# Refining a minibinder against a HEAT repeat protein

The binder covers a mostly helical surface near the N-terminus of its target, where leucines and phenylalanines lie among charged side chains and short loops. The target is a HEAT repeat domain-containing protein from Emergencia timonensis, possibly a single domain of it. The binder has 67 residues and three helices.

Target sequence: MSLQRLKKLCRDDDYYVRYFAIQSFCDVFTRIHGQTAEAKQILITFLQKLIIEEEAGLVRLAIYKGLFLCGDSDASAKIVSLLVDAMKKNDNRFISPALNILCEMTDILPNDLRKQVEFYMGEI

Starting binder: QSMSPRKKFYIYAAALYVFYVLDPEELIRWLSDEDDDDDDDDEDEEAEYAEAQALYQAALAKRQQQQ

This is the structural model for those sequences.
């Protein structure tokens, strides 16, 4: 069985393939109950290896979302920083995905980050 | 950004298989292992689709077993 193909798609040459693979992988992982702290830590390590090599902002967003869902508390601040950078550049293709991810996380964002997100949404 | 529906299906089916069929020790081993082969046999879309269907059916059977 070629499960290693899924891991290779997380490093595919096409950024959209990487984005979809990483987001789908993390979404399925977080929906399955009973994941151990050890499995979460190993997934964090896997995602941290990917973020070191990843250059595409959209894919980095998906990696940080996965890190946040696995318990990395610093990831939400990095997602907000990426949104701010996209708004400074008026990169609408990046702004929408970043806002969608932050909306999914709204009830678990620290209050100061949530207010920062709401401020930038009003600037739009 | 378009990706073929069959590739999208493969990705989702493989993710389901990894998390429903592999037990925690298998999952940890799979995530930890570095695969030595870079590109195996992923050029054939019909073979990829057949594999995706098999992965999906295995995941459904396991989920049904777990309720």
């Amino acid at each position: 069985m070629s499960l290693q193909r899924l891991k290779k798609l997380c490093r595919d040459d096409d950024y959209y393939v990487r984005y979809f693979a990483i987001q789908s992988f993390c979404d399925v992982f977080t929906r399955i109950h009973g994941q151990t702290a050890e499995a979460k830590q190993i997934l964090i390590t896997f995602l941290q290896k990917l973020i070191i090599e990843e250059e595409a902002g959209l894919v980095r967003l998906a990696i940080y979302k996965g890190l946040f869902l696995c318990g990395d508390s610093d990831a939400s601040a990095k997602i907000v920083s990426l949104l701010v950078d996209a708004m400074k550049k008026n990169d609408n293709r990046f702004i929408s995905p970043a806002l969608n991810i932050l909306c999914e996380m709204t009830d678990i964002l620290p209050n100061d980050l949530r207010k920062q997100v709401e401020f930038y949404m009003g600037e739009i | 950004q378009s990706m073929s529906p069959r590739k999208k299906f493969y990705i989702y089916a493989a993710a389901l298989y990894v998390f429903y069929v592999l037990d925690p020790e298998e999952l940890i081993r799979w995530l930890s292992d570095e695969d030595d082969d870079d590109d195996d046999d992923d050029e054939d879309e019909e073979a990829e689709y057949a594999e995706a269907q098999a992965l999906y059916q295995a995941a459904l059977a396991k989920r049904q077993q777990q309720q």

All structures and effects on binding here are computed, not measured. Each trial applies a few swaps to the reference, the best binder so far.

1. Binder Ile11, in the first helix, rests against target Leu9, Phe20 and Ala21, while binder loop residue Leu22 touches target Leu3. How does swapping Ile11 to Val and Leu22 to His change affinity? It is predicted to fall, so the starting design remains the reference. No reliable bound arrangement emerges, but either swap could cost hydrophobic contact.

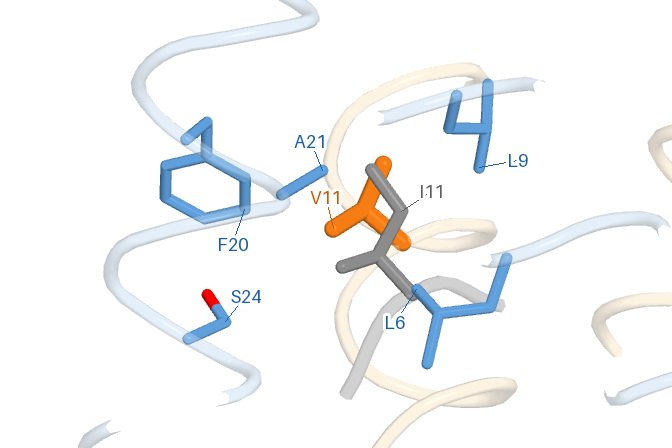
Ile11 to Val, with the old side chain gray, the new one orange, and target Leu6, Leu9, Phe20, Ala21 and Ser24 blue. Here and below, any dashes link polar atoms that lie close in one sampled model; the text follows the consensus of the predictions, so the two can differ.

2. In the binder's first helix, Val18 touches target Leu3, and Phe19 meets target Phe25, Val28, Phe29 and Ile32. Should Val18 to Met with Phe19 to Gln bind worse than the reference? No, it is predicted to bind far better and becomes the reference. Met18 spans target Leu3, Leu6, Phe25 and Val28 and makes a backbone hydrogen bond to target His33, while Gln19 only grazes the surface. Binder Lys7 also gains a salt bridge to target Asp12. Flexible methionine may fill this hydrophobic patch better, though the swaps' contributions cannot be separated.

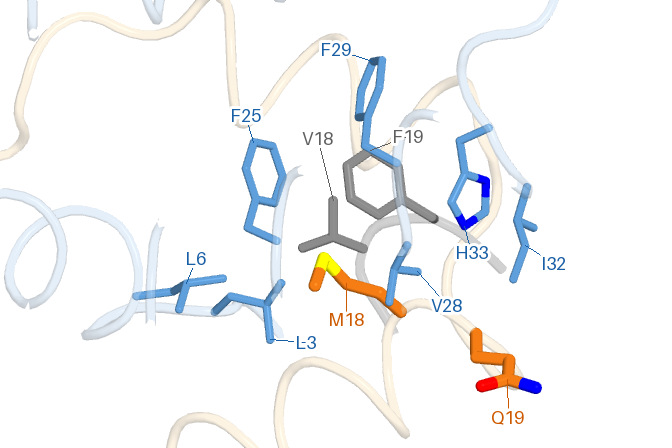
Val18 to Met and Phe19 to Gln, with target residues including Leu3, Leu6, Phe25 and Val28.

3. Binder Tyr10 lies along target Arg5, Leu6 and Leu9, hydrogen bonding to the Arg5 backbone, and binder Gln19 brushes target Val28 and Ile32. Is binding lower or higher after Tyr10 to His and Gln19 to Leu? Far lower, in the prediction, with no dependable placement of the binder. The smaller, more polar histidine may cover the leucines poorly, but Leu19 could also be responsible.

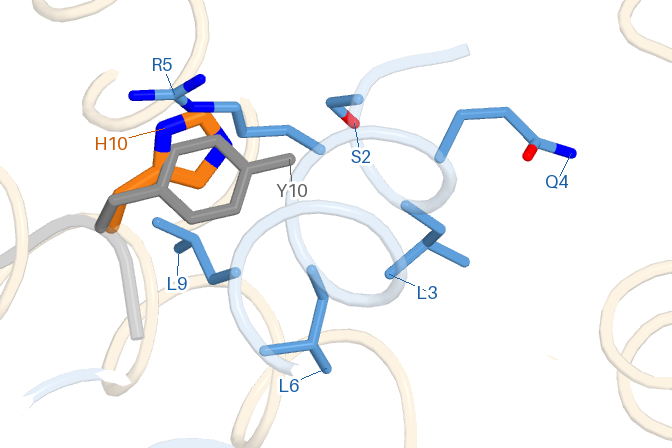
Tyr10 to His, with target residues including Arg5, Leu6 and Leu9.

4. Binder Ile11 sits on target Leu9, Phe20 and Ala21, and Glu48, in the binder's third helix, touches target Arg5. Are Ile11 to Asp and Glu48 to Gln likely to harm binding? Yes, the predicted harm is large, and the complex becomes uncertain. A plausible cause is the cost of burying a charge among nonpolar side chains.

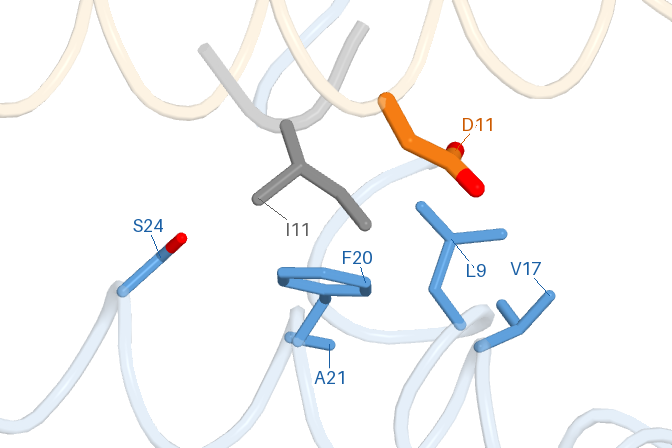
Ile11 to Asp, with target Leu9, Val17, Phe20, Ala21 and Ser24.

5. Trp30, in the binder's second helix, contacts target Leu3, Leu6, Lys7 and Phe25, and binder loop residue Asp42 pairs with target Lys8. Is the effect of Trp30 to Phe and Asp42 to Trp on affinity positive, negative or null? About null, as computed, so neither is kept. Phe30 loses tryptophan's hydrogen bond to the target Leu3 backbone but retains much of its packing. Trp42 trades the salt bridge for contact with target Gln4, Arg5 and Lys8. Gains and losses may cancel.

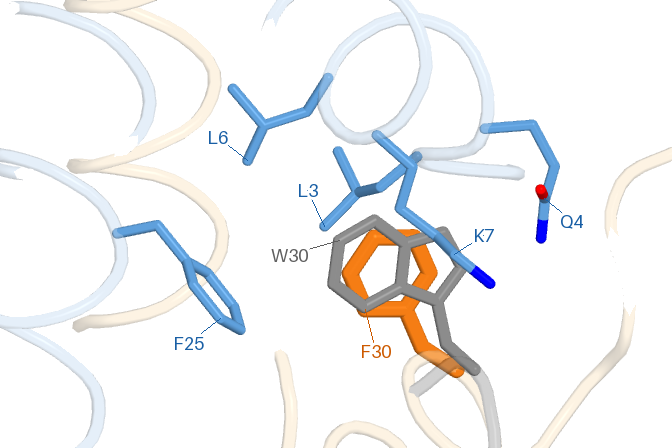
Trp30 to Phe, with target Leu3, Gln4, Leu6, Lys7 and Phe25.

6. Binder Ala14, in the first helix, faces target Leu6, while Ala54, in the third, has no lasting target contact. True or false: Ala14 to Val with Ala54 to Leu strengthens binding? False; predicted binding is far weaker, and the binder's position is unresolved. Branched valine may crowd a spot that suits alanine.

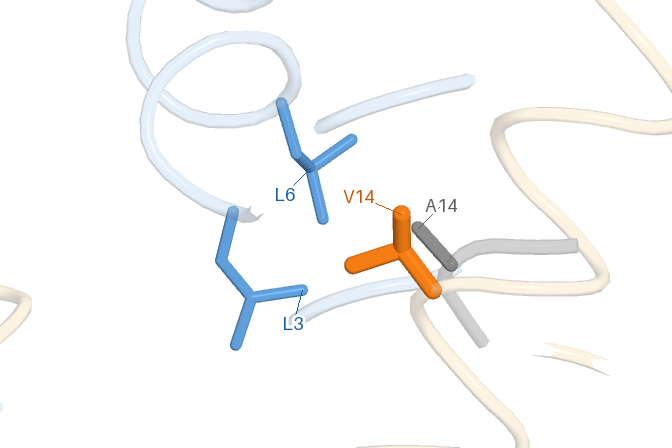
Ala14 to Val, with target Leu3 and Leu6.

7. In the binder's second helix, Pro24 touches target His33 and Ser32 skims target Ile42. What do Pro24 to Glu and Ser32 to Ala do to affinity? They are predicted to raise it, and both carry forward. Glu24 keeps the His33 contact, reaches target Ala39 and hydrogen bonds to target Thr36, while Ala32 still only skims Ile42. A longer polar side chain seems to suit this target loop, though alanine may also help by favoring the helix.

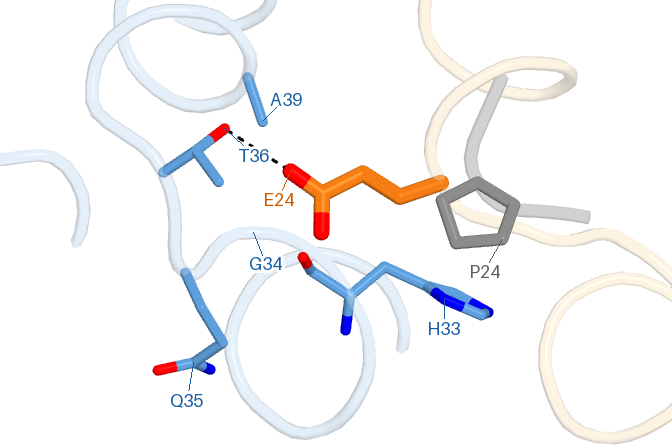
Pro24 to Glu, with target His33, Gly34, Gln35, Thr36 and Ala39.

8. Binder Gln1 touches target Tyr15 and Tyr16, binder Lys8 leans on target Phe20, and binder Ile11 covers target Leu9, Phe20 and Ala21. Should Gln1 to Ser, Lys8 to Thr and Ile11 to Tyr weaken binding? Yes, the variant is predicted to be far worse than the reference. Its contacts cannot be trusted, but tyrosine may be too bulky for isoleucine's place.

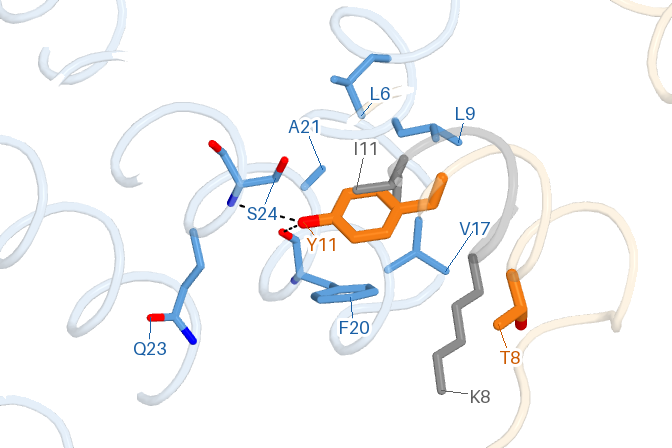
Ile11 to Tyr and Lys8 to Thr, with target residues including Leu9, Phe20 and Ala21.

9. Binder loop residue Ser4 has no consistent partner, and Ala15, in the binder's first helix, just reaches target Val28. Is binding lower or higher after Ser4 to Phe and Ala15 to Lys? Lower, as modelled. Phe4 settles on target Tyr16 and Val17, and Lys15 forms a salt bridge with target Asp27. Binder Gln1 and Met3 lose contacts with target Tyr15, Tyr16 and Val17, so the new ring may displace its neighbors.

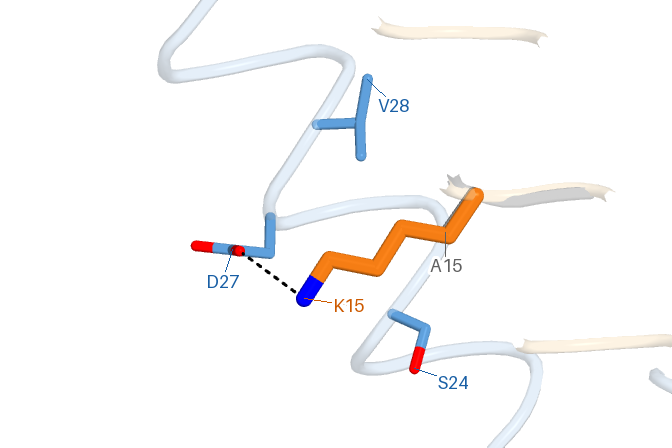
Ala15 to Lys, with target Ser24, Asp27 and Val28.

10. Tyr56 and Ala58, in the binder's third helix, make no sustained contact with the target. Is the effect of Tyr56 to Leu and Ala58 to Glu positive, negative or null, and in particular is it harmful? It is predicted to be neutral, and the reference stays. Neither new side chain engages the target, which probably explains the result.

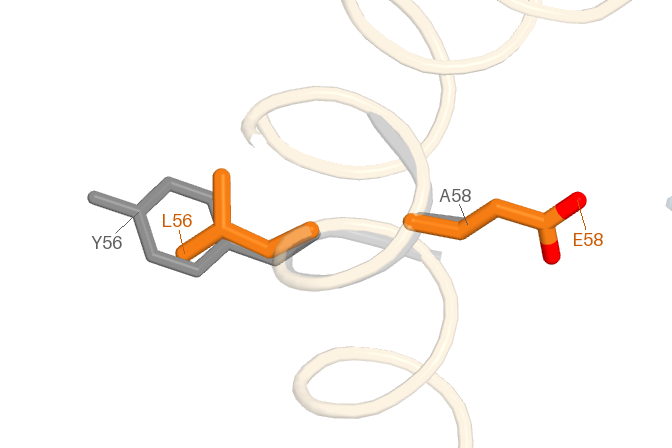
Tyr56 to Leu and Ala58 to Glu, with no target residue near enough to draw.

11. Binder Gln1 hydrogen bonds to target Tyr15, binder Tyr17 touches target Leu3, and binder Asp33 makes a backbone hydrogen bond to target Lys7. Is the effect of Gln1 to Leu, Tyr17 to Trp and Asp33 to Asn positive, negative or null? Negative for predicted affinity. Leu1 loses the Tyr15 bond, Trp17 additionally reaches target Met1, and Asn33 keeps the backbone bond. Binder Ala14 parts from target Leu6, perhaps because the larger ring nudges the first helix.

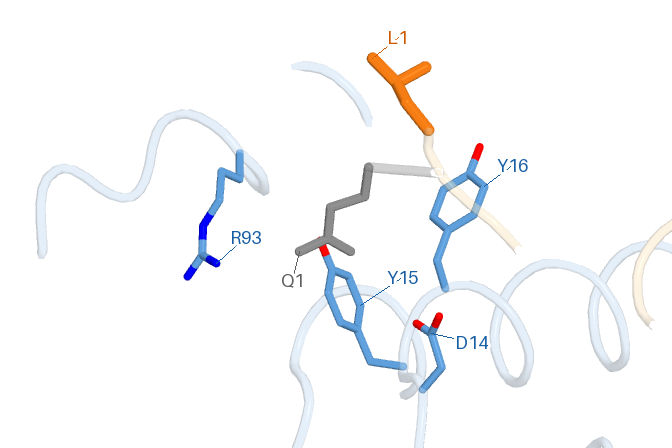
Gln1 to Leu, with target Asp14, Tyr15, Tyr16 and Arg93.

12. Binder Pro5, early in the first helix, has no regular target partner, binder Ala15 grazes target Val28, and binder Trp30 contacts target Leu3, Leu6, Lys7 and Phe25. True or false: Pro5 to Ala, Ala15 to Lys and Trp30 to Leu together strengthen binding? True; predicted binding improves, making this the reference. Lys15 touches target Ser24 and pairs with target Asp27. Leu30 gives up target Leu6, which binder Ile11 and Met18 now reach, so the smaller residue may let the first helix settle closer. Lys15 formed the same salt bridge in trial 9, so that bridge does not guarantee a gain.

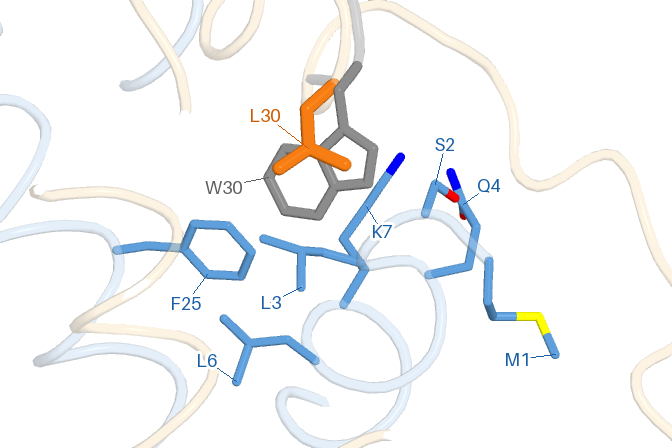
Trp30 to Leu, with target residues including Leu3, Leu6, Lys7 and Phe25.

13. Binder loop residue Met3 now has no stable target contact, while Glu51, in the binder's third helix, forms a salt bridge with target Arg5. How do Met3 to Phe and Glu51 to Arg change affinity? They are expected to lower it. Neither new residue holds on to the target, and binder Asp42 loses its bridge to target Lys8. Reversing the charge beside Arg5 is the likelier cause.

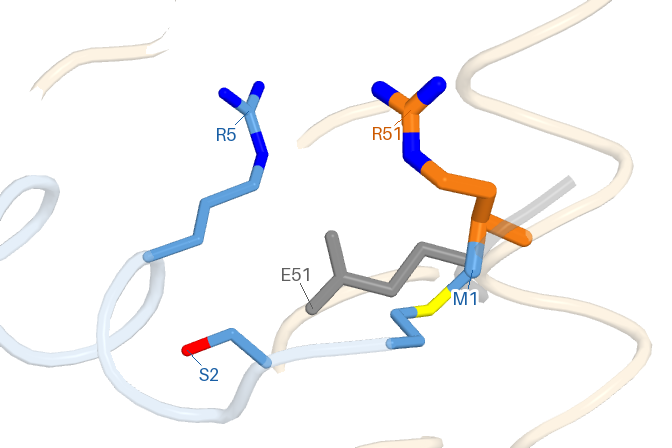
Glu51 to Arg, with target Met1, Ser2 and Arg5.

14. Binder loop residue Asp35 pairs with target Lys7, as binder Glu51 does with target Arg5. Should Asp35 to Glu with Glu51 to Ser bind worse than the reference? Yes, according to the prediction. Glu35 switches to target Arg11, and Ser51 merely brushes target Met1 and Ser2. Binder Glu48 picks up a bridge to Arg5, but binder Asp42 loses its bridge to target Lys8. The original charge pairings may fit better.

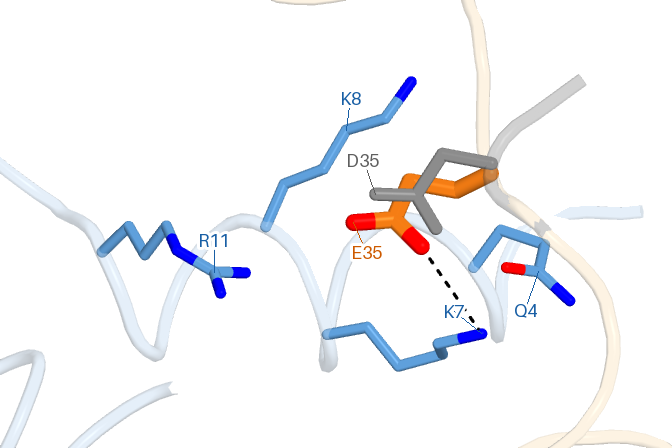
Asp35 to Glu, with target Gln4, Lys7, Lys8 and Arg11.

15. Binder Gln1 now lacks a steady partner, binder Lys7 pairs with target Asp12, and binder Ile28 lies against target Glu38, Ala39 and Ile42. Is binding lower or higher after Gln1 to Tyr, Lys7 to Tyr and Ile28 to Phe? Far lower, as computed, with no convincing complex. Tyrosine cannot replace the salt bridge, and Phe28 may overcrowd the second helix's contact.

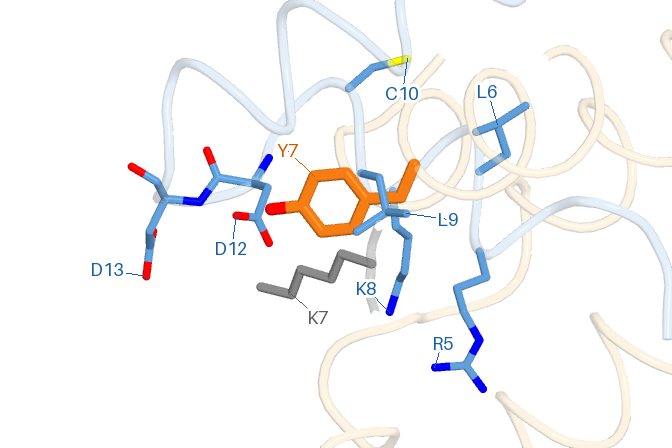
Lys7 to Tyr, laid onto the earlier design's pose, with target residues including Leu9 and Asp12.

16. Binder Tyr10 covers target Arg5, Leu6 and Leu9, while binder Leu31 nestles among target Lys7, Phe25, Phe29, Ile42, Leu43 and Phe46. Are Tyr10 to Trp and Leu31 to Glu likely to be harmful? Yes, predicted binding drops sharply, and no trustworthy arrangement remains. A charge in that largely hydrophobic pocket is the obvious suspect, although tryptophan's bulk may contribute.

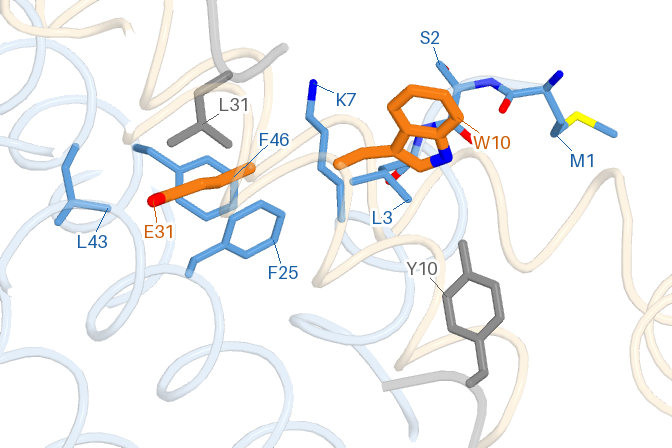
Leu31 to Glu and Tyr10 to Trp, laid onto the earlier design's pose, with target residues including Leu3, Phe25, Leu43 and Phe46.

17. Binder Ile11 contacts target Leu6, Leu9, Phe20 and Ala21; binder Leu27 meets target Val28, Phe29 and His33; and binder Glu48 touches target Arg5. Is the effect of Ile11 to Phe, Leu27 to Phe and Glu48 to Gln positive, negative or null? Strongly negative for modelled affinity. The new residues keep similar partners, but binder Lys7 loses its bridge to target Asp12, and binder Ala14 leaves target Leu6. The rings may wedge the surfaces apart.

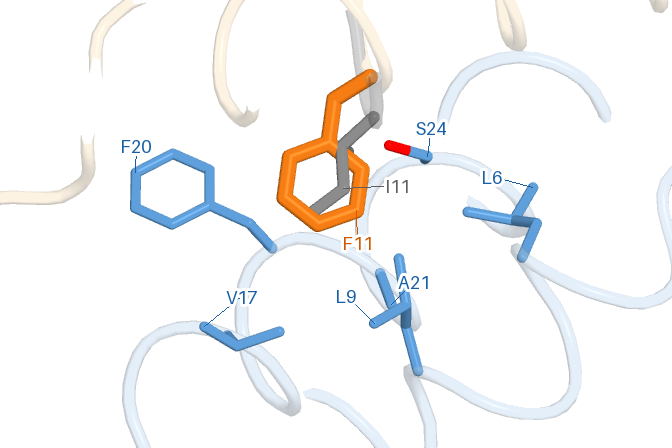
Ile11 to Phe, with target residues including Leu6, Leu9, Phe20 and Ala21.

18. Binder Glu24 touches target Gly34 and Ala39 and hydrogen bonds to the target Thr36 backbone, while binder Asp33 has a backbone bond to target Lys7. True or false: Glu24 to Asn with Asp33 to Val strengthens binding? False; it is predicted to weaken. Val33 keeps the backbone bond, but Asn24 touches only target His33, perhaps being too short to reach Thr36.

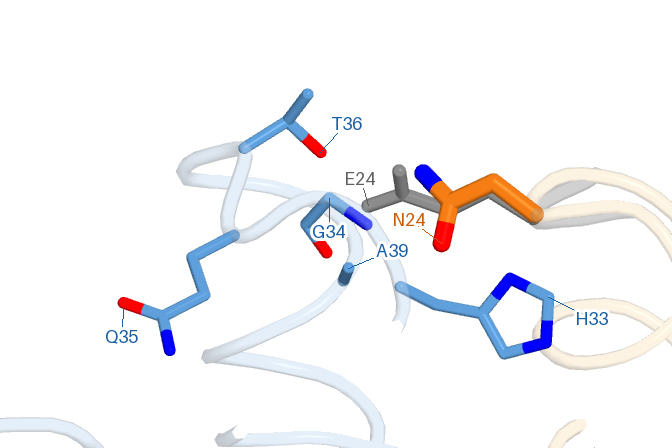
Glu24 to Asn, with target His33, Gly34, Gln35, Thr36 and Ala39.

The best design is the one from trial 12, predicted to bind far better than the start through a confidently modelled interface. It carries Pro5 to Ala, Ala15 to Lys, Val18 to Met, Phe19 to Gln, Pro24 to Glu, Trp30 to Leu and Ser32 to Ala.

Final binder: QSMSARKKFYIYAAKLYMQYVLDEEELIRLLADEDDDDDDDDEDEEAEYAEAQALYQAALAKRQQQQ

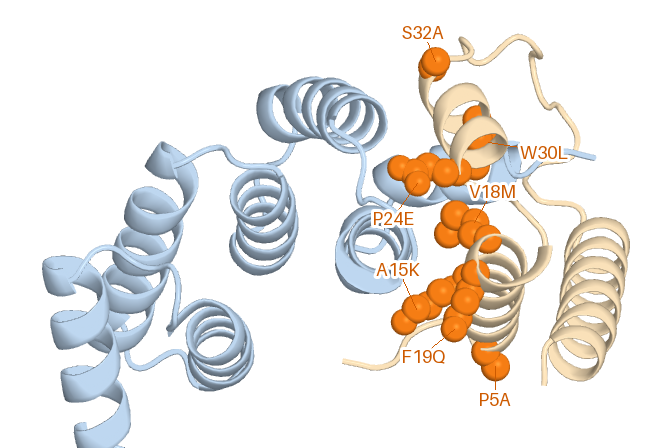
The final complex, with the target pale blue, the binder pale orange, and side chains that differ from the start as orange spheres.

Because the swaps came in groups, what this target wants at each position is an inference. The predictions favor a hydrophobic center of closely sized binder residues: Ile11 against target Leu9 and Phe20, flexible Met18 across target Leu3, Leu6 and Phe25, and Leu31 in the pocket by target Phe46. Binder Tyr10, small Ala14, and aliphatic Leu27, Ile28 and Leu30 complete that face, while position 19 can be polar.

Around the rim, the predictions favor matched charges: binder Lys7 and Lys15 opposite target Asp12 and Asp27, and binder Asp35, Asp42 and Glu51 opposite target Lys7, Lys8 and Arg5. A long polar side chain at binder position 24 reaches target Thr36. The predictions disfavor designs that bury a charge at binder position 11 or 31, shrink Ile11, add bulk at 11, 14, 27 or 28, or give up the salt bridges at 7 and 51.